Target, a bacterial toxin of the RelE/StbE addiction module family: MRFLYSKNAQKQFKKLDSAIQKRIKDYTQELQKLENPRKRGKALAGNLSGFWRYRVGDYRIICEIIDSELIIYAINITHRSRAYQ

Starting antibody Fv: VH: QVQLVQSGAEVKKPGSSVKVSCKASGGTFSDDAISWVRQAPGQGLEWMGGIIFDFDTANYAQKFQGRVTITADESTSTAYMELSSLRSEDTAVYYCARRRREFDDSGKSYKEYIDIWGQGTTVTVSS VL: QSALTQPASVSASPGQSITISCTGTSSDVGRRVTVSWYQQHPGKAPKLLIFDVSQRPSGVSHRFSGSKSGNTASLTISGLQAEDEADYYCSSWGVNRPGVFGTGTKVTVL

Backbone model:
């Protein structure tokens, strides 16, 4: 599957320091090799039902998994403490 | 302020096709989606399909699958809807609409809604 | 194929309050993410009134309010005015699923 970023997620990614950027890139490269991208991360519930979440360090990456297009689409990258406040 | 400007009214014969354009003015599309919604005379709003500009992927209501093609050109901020094999029951006003997809600052909640509608394009299908 | 059910029409006198219901044909209204409301005057495009169940965009009168309970969303118009005479539609949107519109409600100001 391909891993793509929304324009909002690209802006969020660009604001991260280079160490975190590298960790996210490495993580997403490994995700793209999986037959089933749902082998990692967790489904979100409630108001976020239908989204999938991955974690890299202190950041969470909220994605849509679009099976028909073979795309993992990141739409939001936030620090874990902000995401739960 | 962003406006959606659609192409002009069309009169078509049954069995032909129509292609309606929708251009963003005063702004651009971003990671938002464009939806196409039609309204037959005296009837309600009916979602036909939509497209997300970032990866050019369209999805369609089952009723229109195989007859509708939705495309976009991000460089011109223009979306297109083409409906083929027209029938008299396809006579309607066709709207493009910008669908917003937003997380709050906490990333805890998510909302989707249409914030801007085009002016509509009347398509008349008659023999 | 499913549509959200709304009353076909509602009438009231100026100054009164009305409530328009929007009920899912399944439990998706209660589970899935957002409900929005649109106003459409004759010959005009729809206009956003309420998003995320109860949020008003800038420029929309405080006389419009929204709520949700179980599988039913509601739009309330208080202090009804002549310009509120229009068609009103609810809509429900979910992640990676087609949008669903309500059947529409004609509001008549007597």
């Amino acid at each position: 599957m391909r891993f793509l970023y929304s324009k909002n997620a690209q802006k969020q990614f660009k604001k991260l320091d280079s160490a975190i950027q590298k960790r996210i890139k490495d993580y997403t490269q490994e995700l793209q090799k999986l037959e089933n991208p749902r082998k990692r991360g967790k489904a979100l519930a409630g108001n976020l039902s239908g989204f999938w979440r991955y974690r890299v360090g202190d950041y969470r990456i909220i994605c849509e998994i679009i099976d028909s297009e073979l795309i993992i689409y990141a739409i939001n990258i936030t620090h874990r403490s902000r995401a739960y406040q | 302020q962003v406006q959606l400007v659609q192409s002009g009214a069309e009169v078509k014969k049954p069995g032909s096709s129509v292609k309606v354009s929708c251009k963003a003015s005063g702004g651009t599309f971003s990671d938002d989606a464009i939806s196409w919604v039609r309204q037959a005379p005296g009837q309600g709003l009916e979602w036909m399909g939509g497209i997300i500009f970032d990866f050019d992927t369209a999805n369609y209501a089952q009723k229109f699958q195989g007859r509708v093609t939705i495309t976009a050109d991000e460089s011109t901020s223009t979306a297109y809807m083409e409906l083929s094999s027209l029938r008299s029951e396809d006579t309607a006003v066709y709207y493009c609409a910008r669908r917003r997809r937003e997380f709050d600052d906490s990333g805890k909640s998510y909302k989707e809604y249409i914030d801007i509608w085009g002016q509509g394009t009347t398509v008349t299908v008659s023999s | 194929q499913s549509a959200l059910t709304q009353p076909a029409s509602v009438s009231a006198s100026p100054g009164q309050s009305i409530t328009i219901s929007c009920t899912g044909t399944s439990s998706d209204v209660g589970r899935r993410v957002t409900v929005s409301w649109y106003q459409q005057h004759p010959g005009k495009a729809p206009k956003l009134l309420i998003f995320d169940v109860s949020q008003r965009p800038s420029g929309v009168s405080h006389r419009f309010s929204g709520s949700k309970s179980g599988n039913t969303a509601s739009l309330t118009i208080s202090g009804l005015q002549a310009e509120d005479e229009a068609d009103y539609y609810c809509s429900s949107w979910g992640v990676n699923r087609p949008g669903v519109f309500g059947t529409g409600t004609k509001v008549t100001v007597l």

The site is a largely hydrophobic face of the target's strands, including Leu4, Ile62, Ile66, Ile71, Tyr73 and Ile75, bordered by Lys7, Glu64 and the loop from Gly46 to Phe51. Antibody residues carry H: or L: for heavy or light chain, and target residues have no prefix. Numbering is sequential along each chain. All structures and binding effects here are computed, not measured.

## Round 1

L:R32Y replaces a CDR-L1 arginine that has no stable contact with the target. The variant ranks level with the starting sequence and is dropped. The tyrosine finds no partner either.

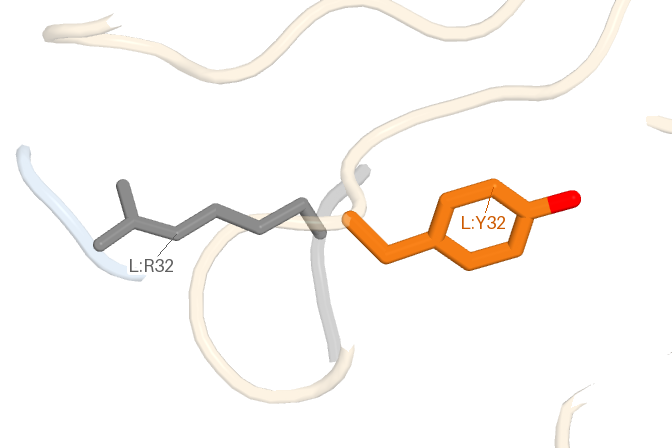
L:R32Y, with no target residue near enough to draw; close-ups show old side chains gray, new ones orange and target residues blue. Only one of the repeated predictions is pictured each time, with dashes for its possible hydrogen bonds; the discussion ignores those that don't recur across predictions.

## Round 2

Next is H:D56G/H:K108S/L:R32Y/L:P98R. Of the old residues, only H:Lys108 reaches the target, brushing Asn47, Leu48, Arg60, Ala83 and Gln85. This set ranks higher and becomes the parent sequence.

L:Tyr32 now rests against Gly46 and Asn47, and L:Arg97 engages Ser49 and Phe51. Removing a positive charge near Arg60 may help, though no swap can be credited individually.

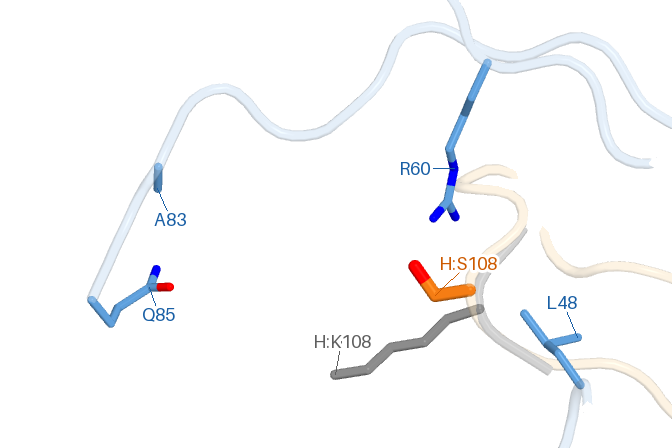
H:K108S beside Leu48, Arg60, Ala83 and Gln85.

## Round 3

H:D31E/H:S106E/L:Y32L alters an aspartate hydrogen-bonded to the Lys7 and Asn8 backbone, a serine bonded to Thr78, and the tyrosine against Gly46 and Asn47. The ranking hardly moves, so the parent sequence stays.

H:Glu31 keeps only Asn8 and L:Leu32 loses contact, while H:Glu106 meets Arg82 and Ala83. Gains and losses may cancel.

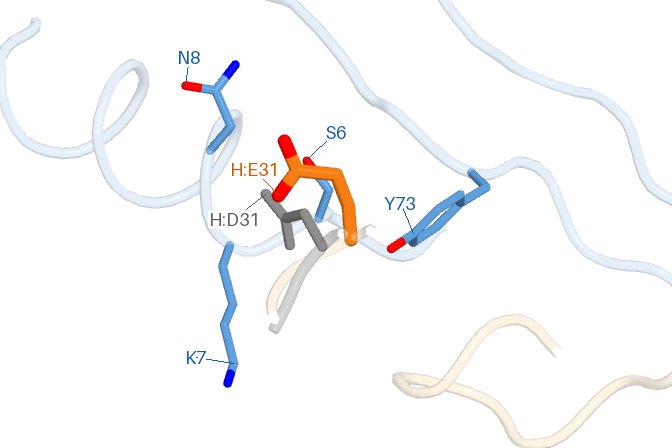
H:D31E near Ser6, Lys7, Asn8 and Tyr73.

## Round 4

In H:D31G/H:F55Y/H:T57I, the same aspartate goes, along with a phenylalanine lying on Ile66, Ile71 and Tyr73 and a threonine grazing Glu69. The result ranks higher, and all three swaps carry forward.

H:Tyr55 lies against Leu4 and Tyr73 and hydrogen-bonds to the Tyr5 backbone, while H:Ile57 covers Ile66 and Ile71. A polar anchor beside hydrophobic packing plausibly outweighs the bonds lost at H:31 and L:Arg97.

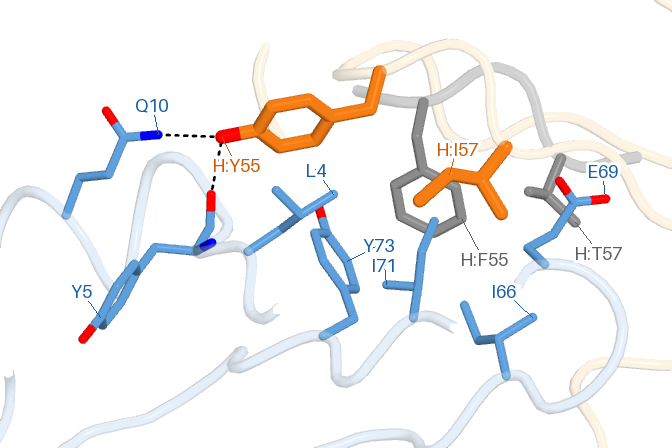
H:F55Y/H:T57I among Leu4, Tyr5, Gln10, Ile66, Glu69, Ile71 and Tyr73.

## Round 5

L:V33N changes a valine that leans on Asn47. Ranking higher, it joins the parent sequence.

The asparagine itself only skims Asn47, but neighboring L:Tyr32 now contacts that residue and bonds to the Ser49 backbone, and L:Val95 reaches Gly50. The benefit may come from reseating the light chain, despite some lost CDR-H3 contacts.

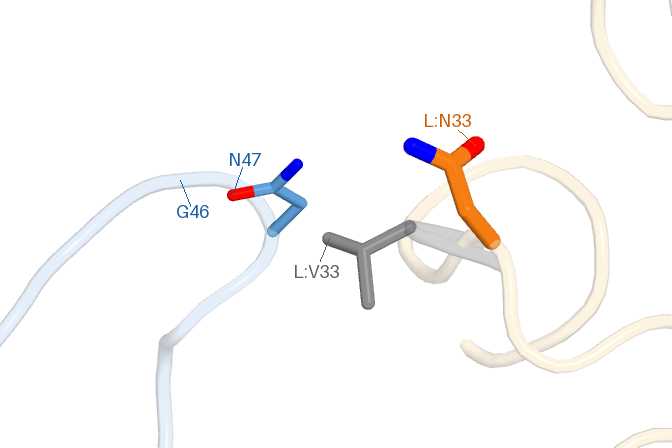
L:V33N next to Gly46 and Asn47.

## Round 6

H:Y55F/H:S106L/H:G107L/L:Y32F removes two hydroxyls. H:Tyr55 bonds to the Tyr5 backbone and Gln10, and L:Tyr32 to the Ser49 backbone. H:Ser106 and H:Gly107 sit loosely near Thr78. The variant ranks far lower and is discarded.

Neither phenylalanine keeps those bonds, and neither leucine finds a steady contact. Lost polar anchors or added bulk at the CDR-H3 tip could each be responsible.

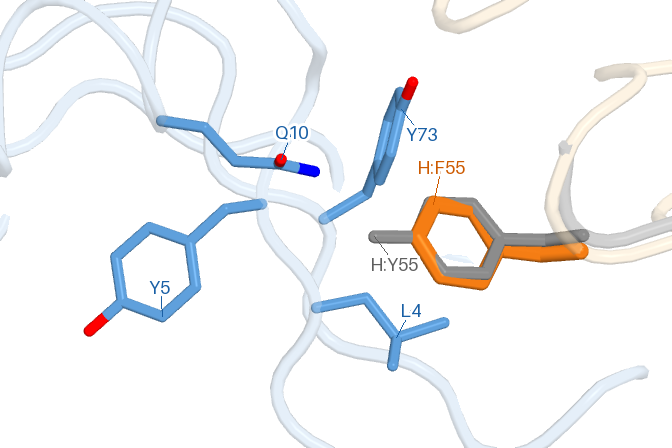
H:Y55F with Leu4, Tyr5, Gln10 and Tyr73.

## Round 7

H:F103T/H:S106W/L:V95M replaces the ring nestled among Leu48, Phe51, Ile62, Ile75 and Asn76, the loosely placed serine, and a valine on Gly50 and Phe51. It ranks below the parent sequence, which is retained.

H:Thr103 bonds to Asn76 but leaves Leu48, Phe51 and Ile62 behind. New contacts from H:Trp106 to Arg60, Arg82 and Ala83, and from L:Met95 to Glu64, apparently cannot offset an underfilled pocket.

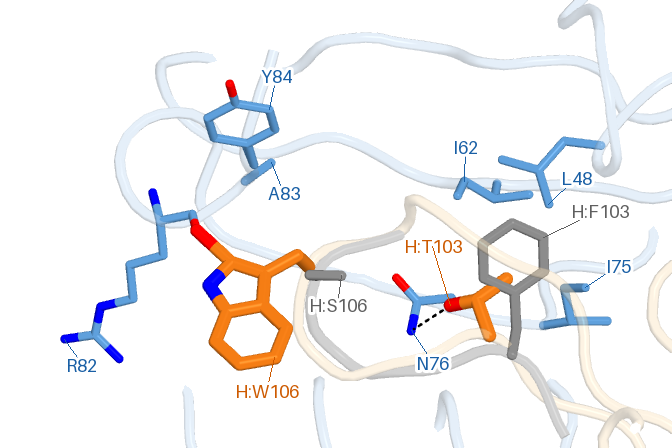
H:F103T/H:S106W with Leu48, Ile62, Ile75, Asn76, Arg82, Ala83 and Tyr84.

## Round 8

H:D32Y swaps a CDR-H1 aspartate that makes no lasting target contact. The design ranks higher, so the tyrosine is kept.

It makes no lasting contact either, although L:Arg97 gains one with Ile66. The contacts do not really explain this result.

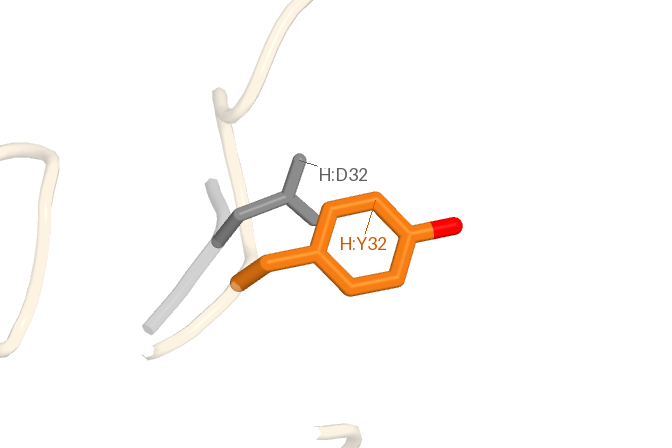
H:D32Y, with no target residue close enough to show.

## Round 9

With H:G31L/H:Y55F/L:R31L, the changes fall on a glycine grazing Lys7, the tyrosine bonded to Tyr5 and Gln10, and an arginine skimming Gly46, Asn47 and Ser49. This ranks much lower and is set aside.

H:Leu31 gains packing against Lys7 and Gln10, but H:Phe55 again lacks the hydrogen bonds. Their loss in both this round and round 6 points to the hydroxyl without isolating it.

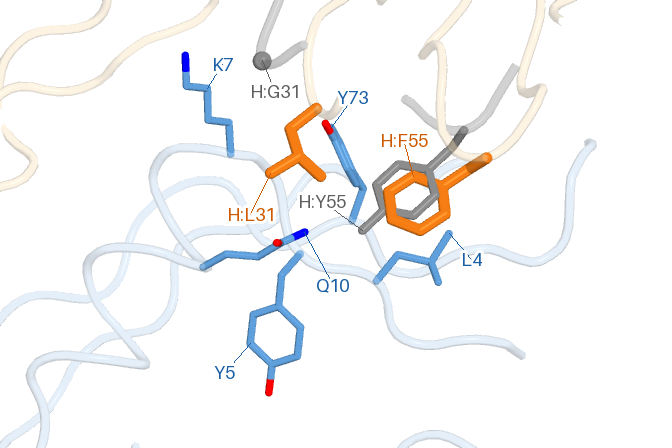
H:Y55F/H:G31L around Leu4, Tyr5, Lys7, Gln10 and Tyr73.

## Round 10

H:F103L/H:S106E/H:Y110V changes the pocket phenylalanine, a serine whose backbone now bonds to Arg60, and a tyrosine resting on Phe51. The parent sequence stands, as the variant ranks far lower.

The binding pose shifts. H:Leu103 holds Ile62, Ile75 and Asn76 but misses Leu48 and Phe51, H:Glu106 loses the Arg60 bond, and H:Val110 still reaches Phe51. Hydrophobicity alone may be insufficient where larger rings fit.

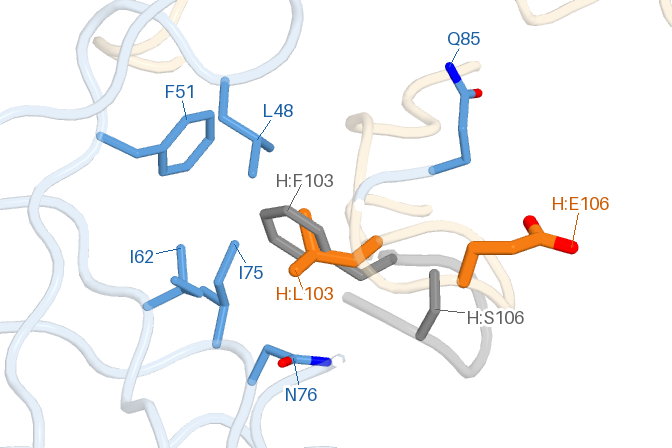
H:F103L/H:S106E with Leu48, Phe51, Ile62, Ile75, Asn76 and Gln85.

## Round 11

L:Y32R/L:Q55N/L:N96G/L:R97K is confined to the light chain. L:Tyr32 holds Asn47 and Ser49, L:Gln55 is away from the interface, L:Asn96 brushes Glu64, and L:Arg97 salt-bridges Glu64 while lying against Ile66. The set ranks much lower and is not kept.

L:Arg32 bonds to the Asn47 and Ser49 backbone, but L:Gly96 and L:Lys97 lose the target. Lysine keeps the charge yet may lack the reach and flat guanidinium group that suit Glu64.

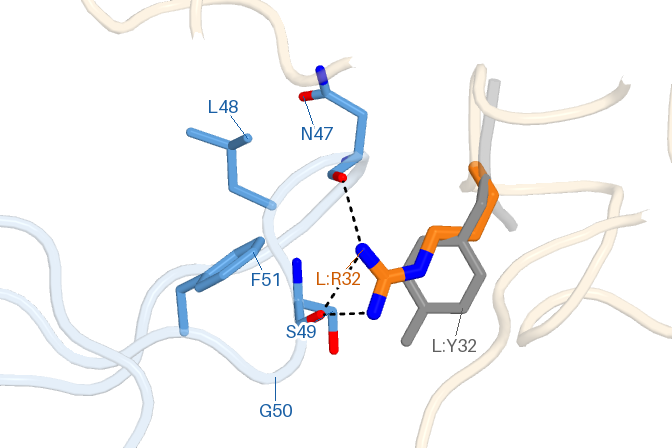
L:Y32R alongside Asn47, Leu48, Ser49, Gly50 and Phe51.

## Round 12

H:D54N/L:W93Q/L:V95P replaces an aspartate against Lys7, a tryptophan with no steady target contact, and the valine on Gly50 and Phe51. Its rank is far lower, leaving the parent sequence unchanged.

None of the new residues holds the target, and L:Arg97 loses Glu64 and Ile66. The tryptophan may support CDR-L3 from within, and neutralizing H:Asp54 may weaken a predicted attraction to Lys7.

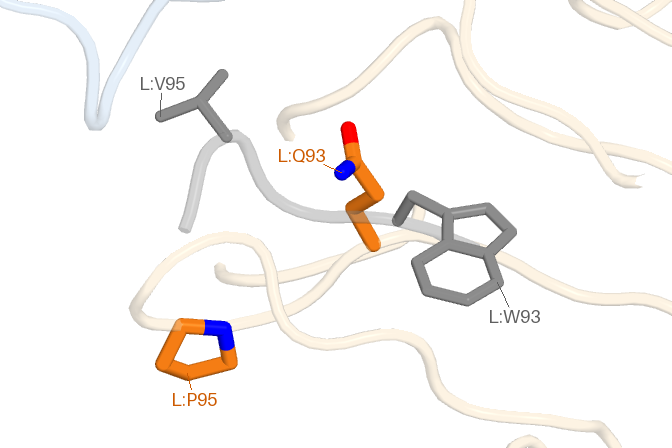
L:V95P/L:W93Q, with the old binder laid onto the new pose and no target residue near enough to draw.

## Round 13

L:V95A trims only the valine on Gly50 and Phe51. It ranks about the same and is not adopted. Alanine keeps both contacts, suggesting that little bulk is needed here.

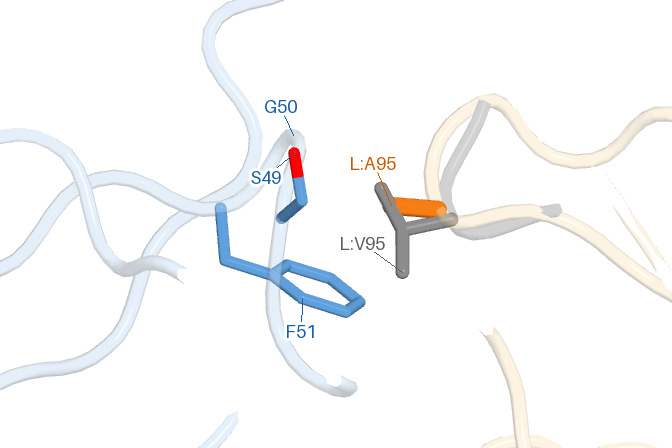
L:V95A beside Ser49, Gly50 and Phe51.

## Round 14

H:I34V/H:S108L/L:G94A/L:V95P changes that valine again, plus a serine grazing Asn47 and Leu48 and two residues out of contact. There is no real change in rank, and the parent sequence remains.

L:Pro95 stays on Gly50 and Phe51 this time, while H:Leu108 only skims the surface. Proline alone is therefore unlikely to explain round 12.

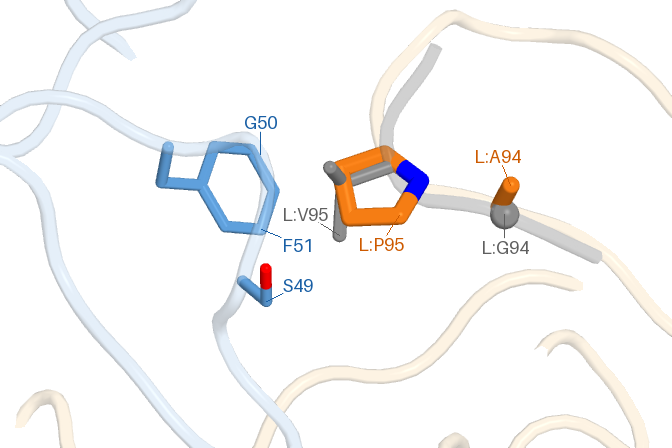
L:V95P/L:G94A near Ser49, Gly50 and Phe51.

## Round 15

L:N96V replaces the asparagine at the edge of Glu64. This ranks lower and is dropped.

Valine grazes Glu64 just as lightly, so contacts offer no explanation. Asparagine may better suit the loop's shape or its polar surroundings.

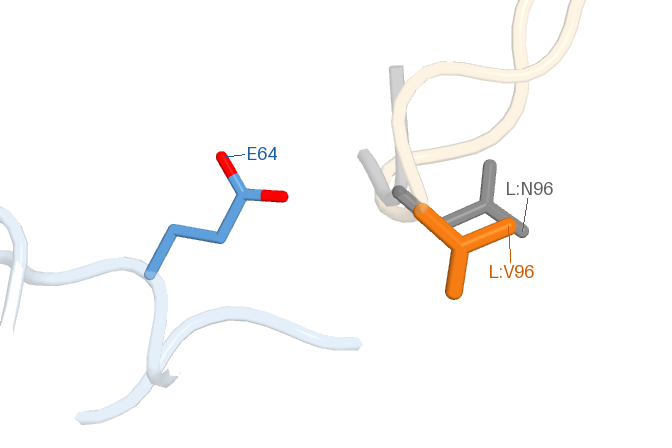
L:N96V next to Glu64.

## Round 16

H:F103Q changes only the ring that spans Leu48, Phe51, Ile62, Ile75 and Asn76. The variant ranks far below the parent sequence and is rejected.

No reliable binding pose is predicted. A polar amide is probably a poor substitute in this hydrophobic pocket, consistent with the threonine and leucine results favoring a large nonpolar ring.

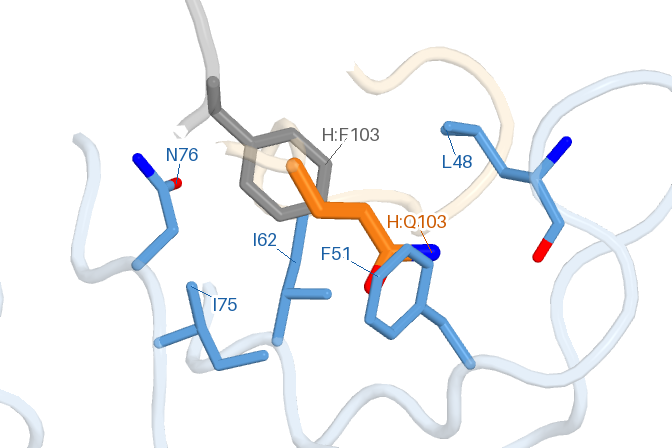
H:F103Q laid onto the earlier design's pose, with Leu48, Phe51, Ile62, Ile75 and Asn76.

## Round 17

In H:D105N/H:G107L/L:N96L/L:R97K, the aspartate brushes Thr78, the glycine lies close to Leu48, Arg60, Ile62, Asn76 and Thr78, and the light-chain pair meets Glu64. The combination ranks much lower, so the parent sequence holds.

Its placement on the target is too uncertain to read contacts from. H:G107L and L:R97K both appeared in earlier large drops, so crowding and a lost salt bridge are plausible causes.

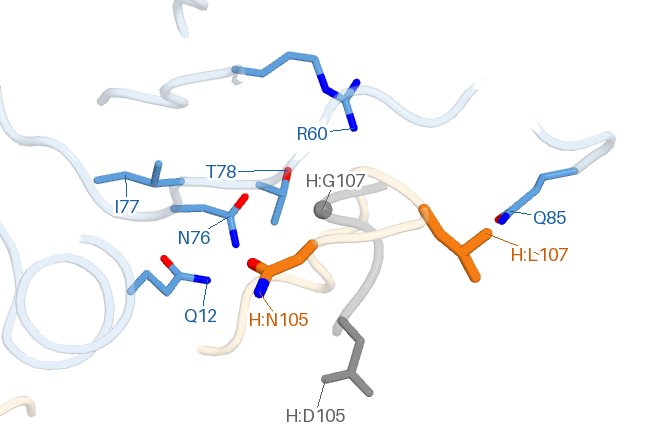
H:G107L/H:D105N laid onto the earlier design's pose, with Gln12, Arg60, Asn76, Ile77, Thr78 and Gln85.

## The resulting design

The best design comes from round 8 and carries H:D31G/H:D32Y/H:F55Y/H:D56G/H:T57I/H:K108S/L:R32Y/L:V33N/L:P98R. It ranks far higher than the start, with a confidently predicted interface.

Its sequence: VH: QVQLVQSGAEVKKPGSSVKVSCKASGGTFSGYAISWVRQAPGQGLEWMGGIIFDYGIANYAQKFQGRVTITADESTSTAYMELSSLRSEDTAVYYCARRRREFDDSGSSYKEYIDIWGQGTTVTVSS VL: QSALTQPASVSASPGQSITISCTGTSSDVGRYNTVSWYQQHPGKAPKLLIFDVSQRPSGVSHRFSGSKSGNTASLTISGLQAEDEADYYCSSWGVNRRGVFGTGTKVTVL

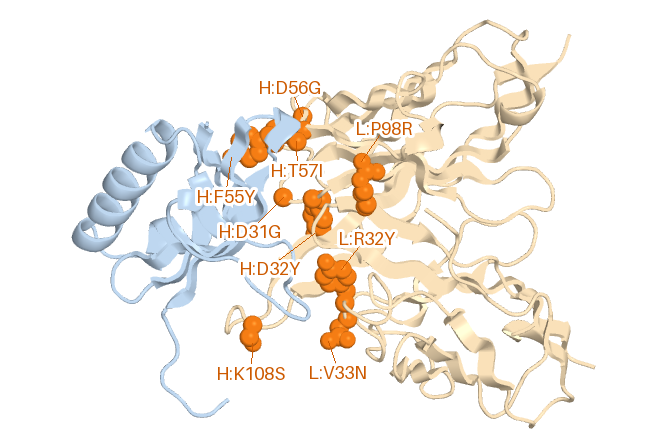
The final complex, with the target pale blue, the binder pale orange and side chains differing from the start as orange spheres.

Most clearly, the predictions favor a large aromatic at H:103, filling the pocket of Leu48, Phe51, Ile62 and Ile75. They also favor tyrosine at H:55, where it combines packing on Leu4 and Tyr73 with bonds to Tyr5 and Gln10, and a hydrophobic H:57 on Ile71. Arginines at H:101 and L:97 pair with Glu64. Along the Gly46 to Phe51 loop, the preferred arrangement has tyrosine at L:32 beside asparagine at L:33, with H:Tyr110 on Phe51. L:95 accepts valine, alanine or, in one setting, proline. H:Tyr32 and L:Asn96 are favored for reasons the contacts leave open.

The predictions argue against smaller or polar residues at H:103 and valine at L:96. On evidence from combined swaps only, they also discourage removing the H:55 hydroxyl, enlarging H:Gly107 and replacing L:Arg97 with lysine.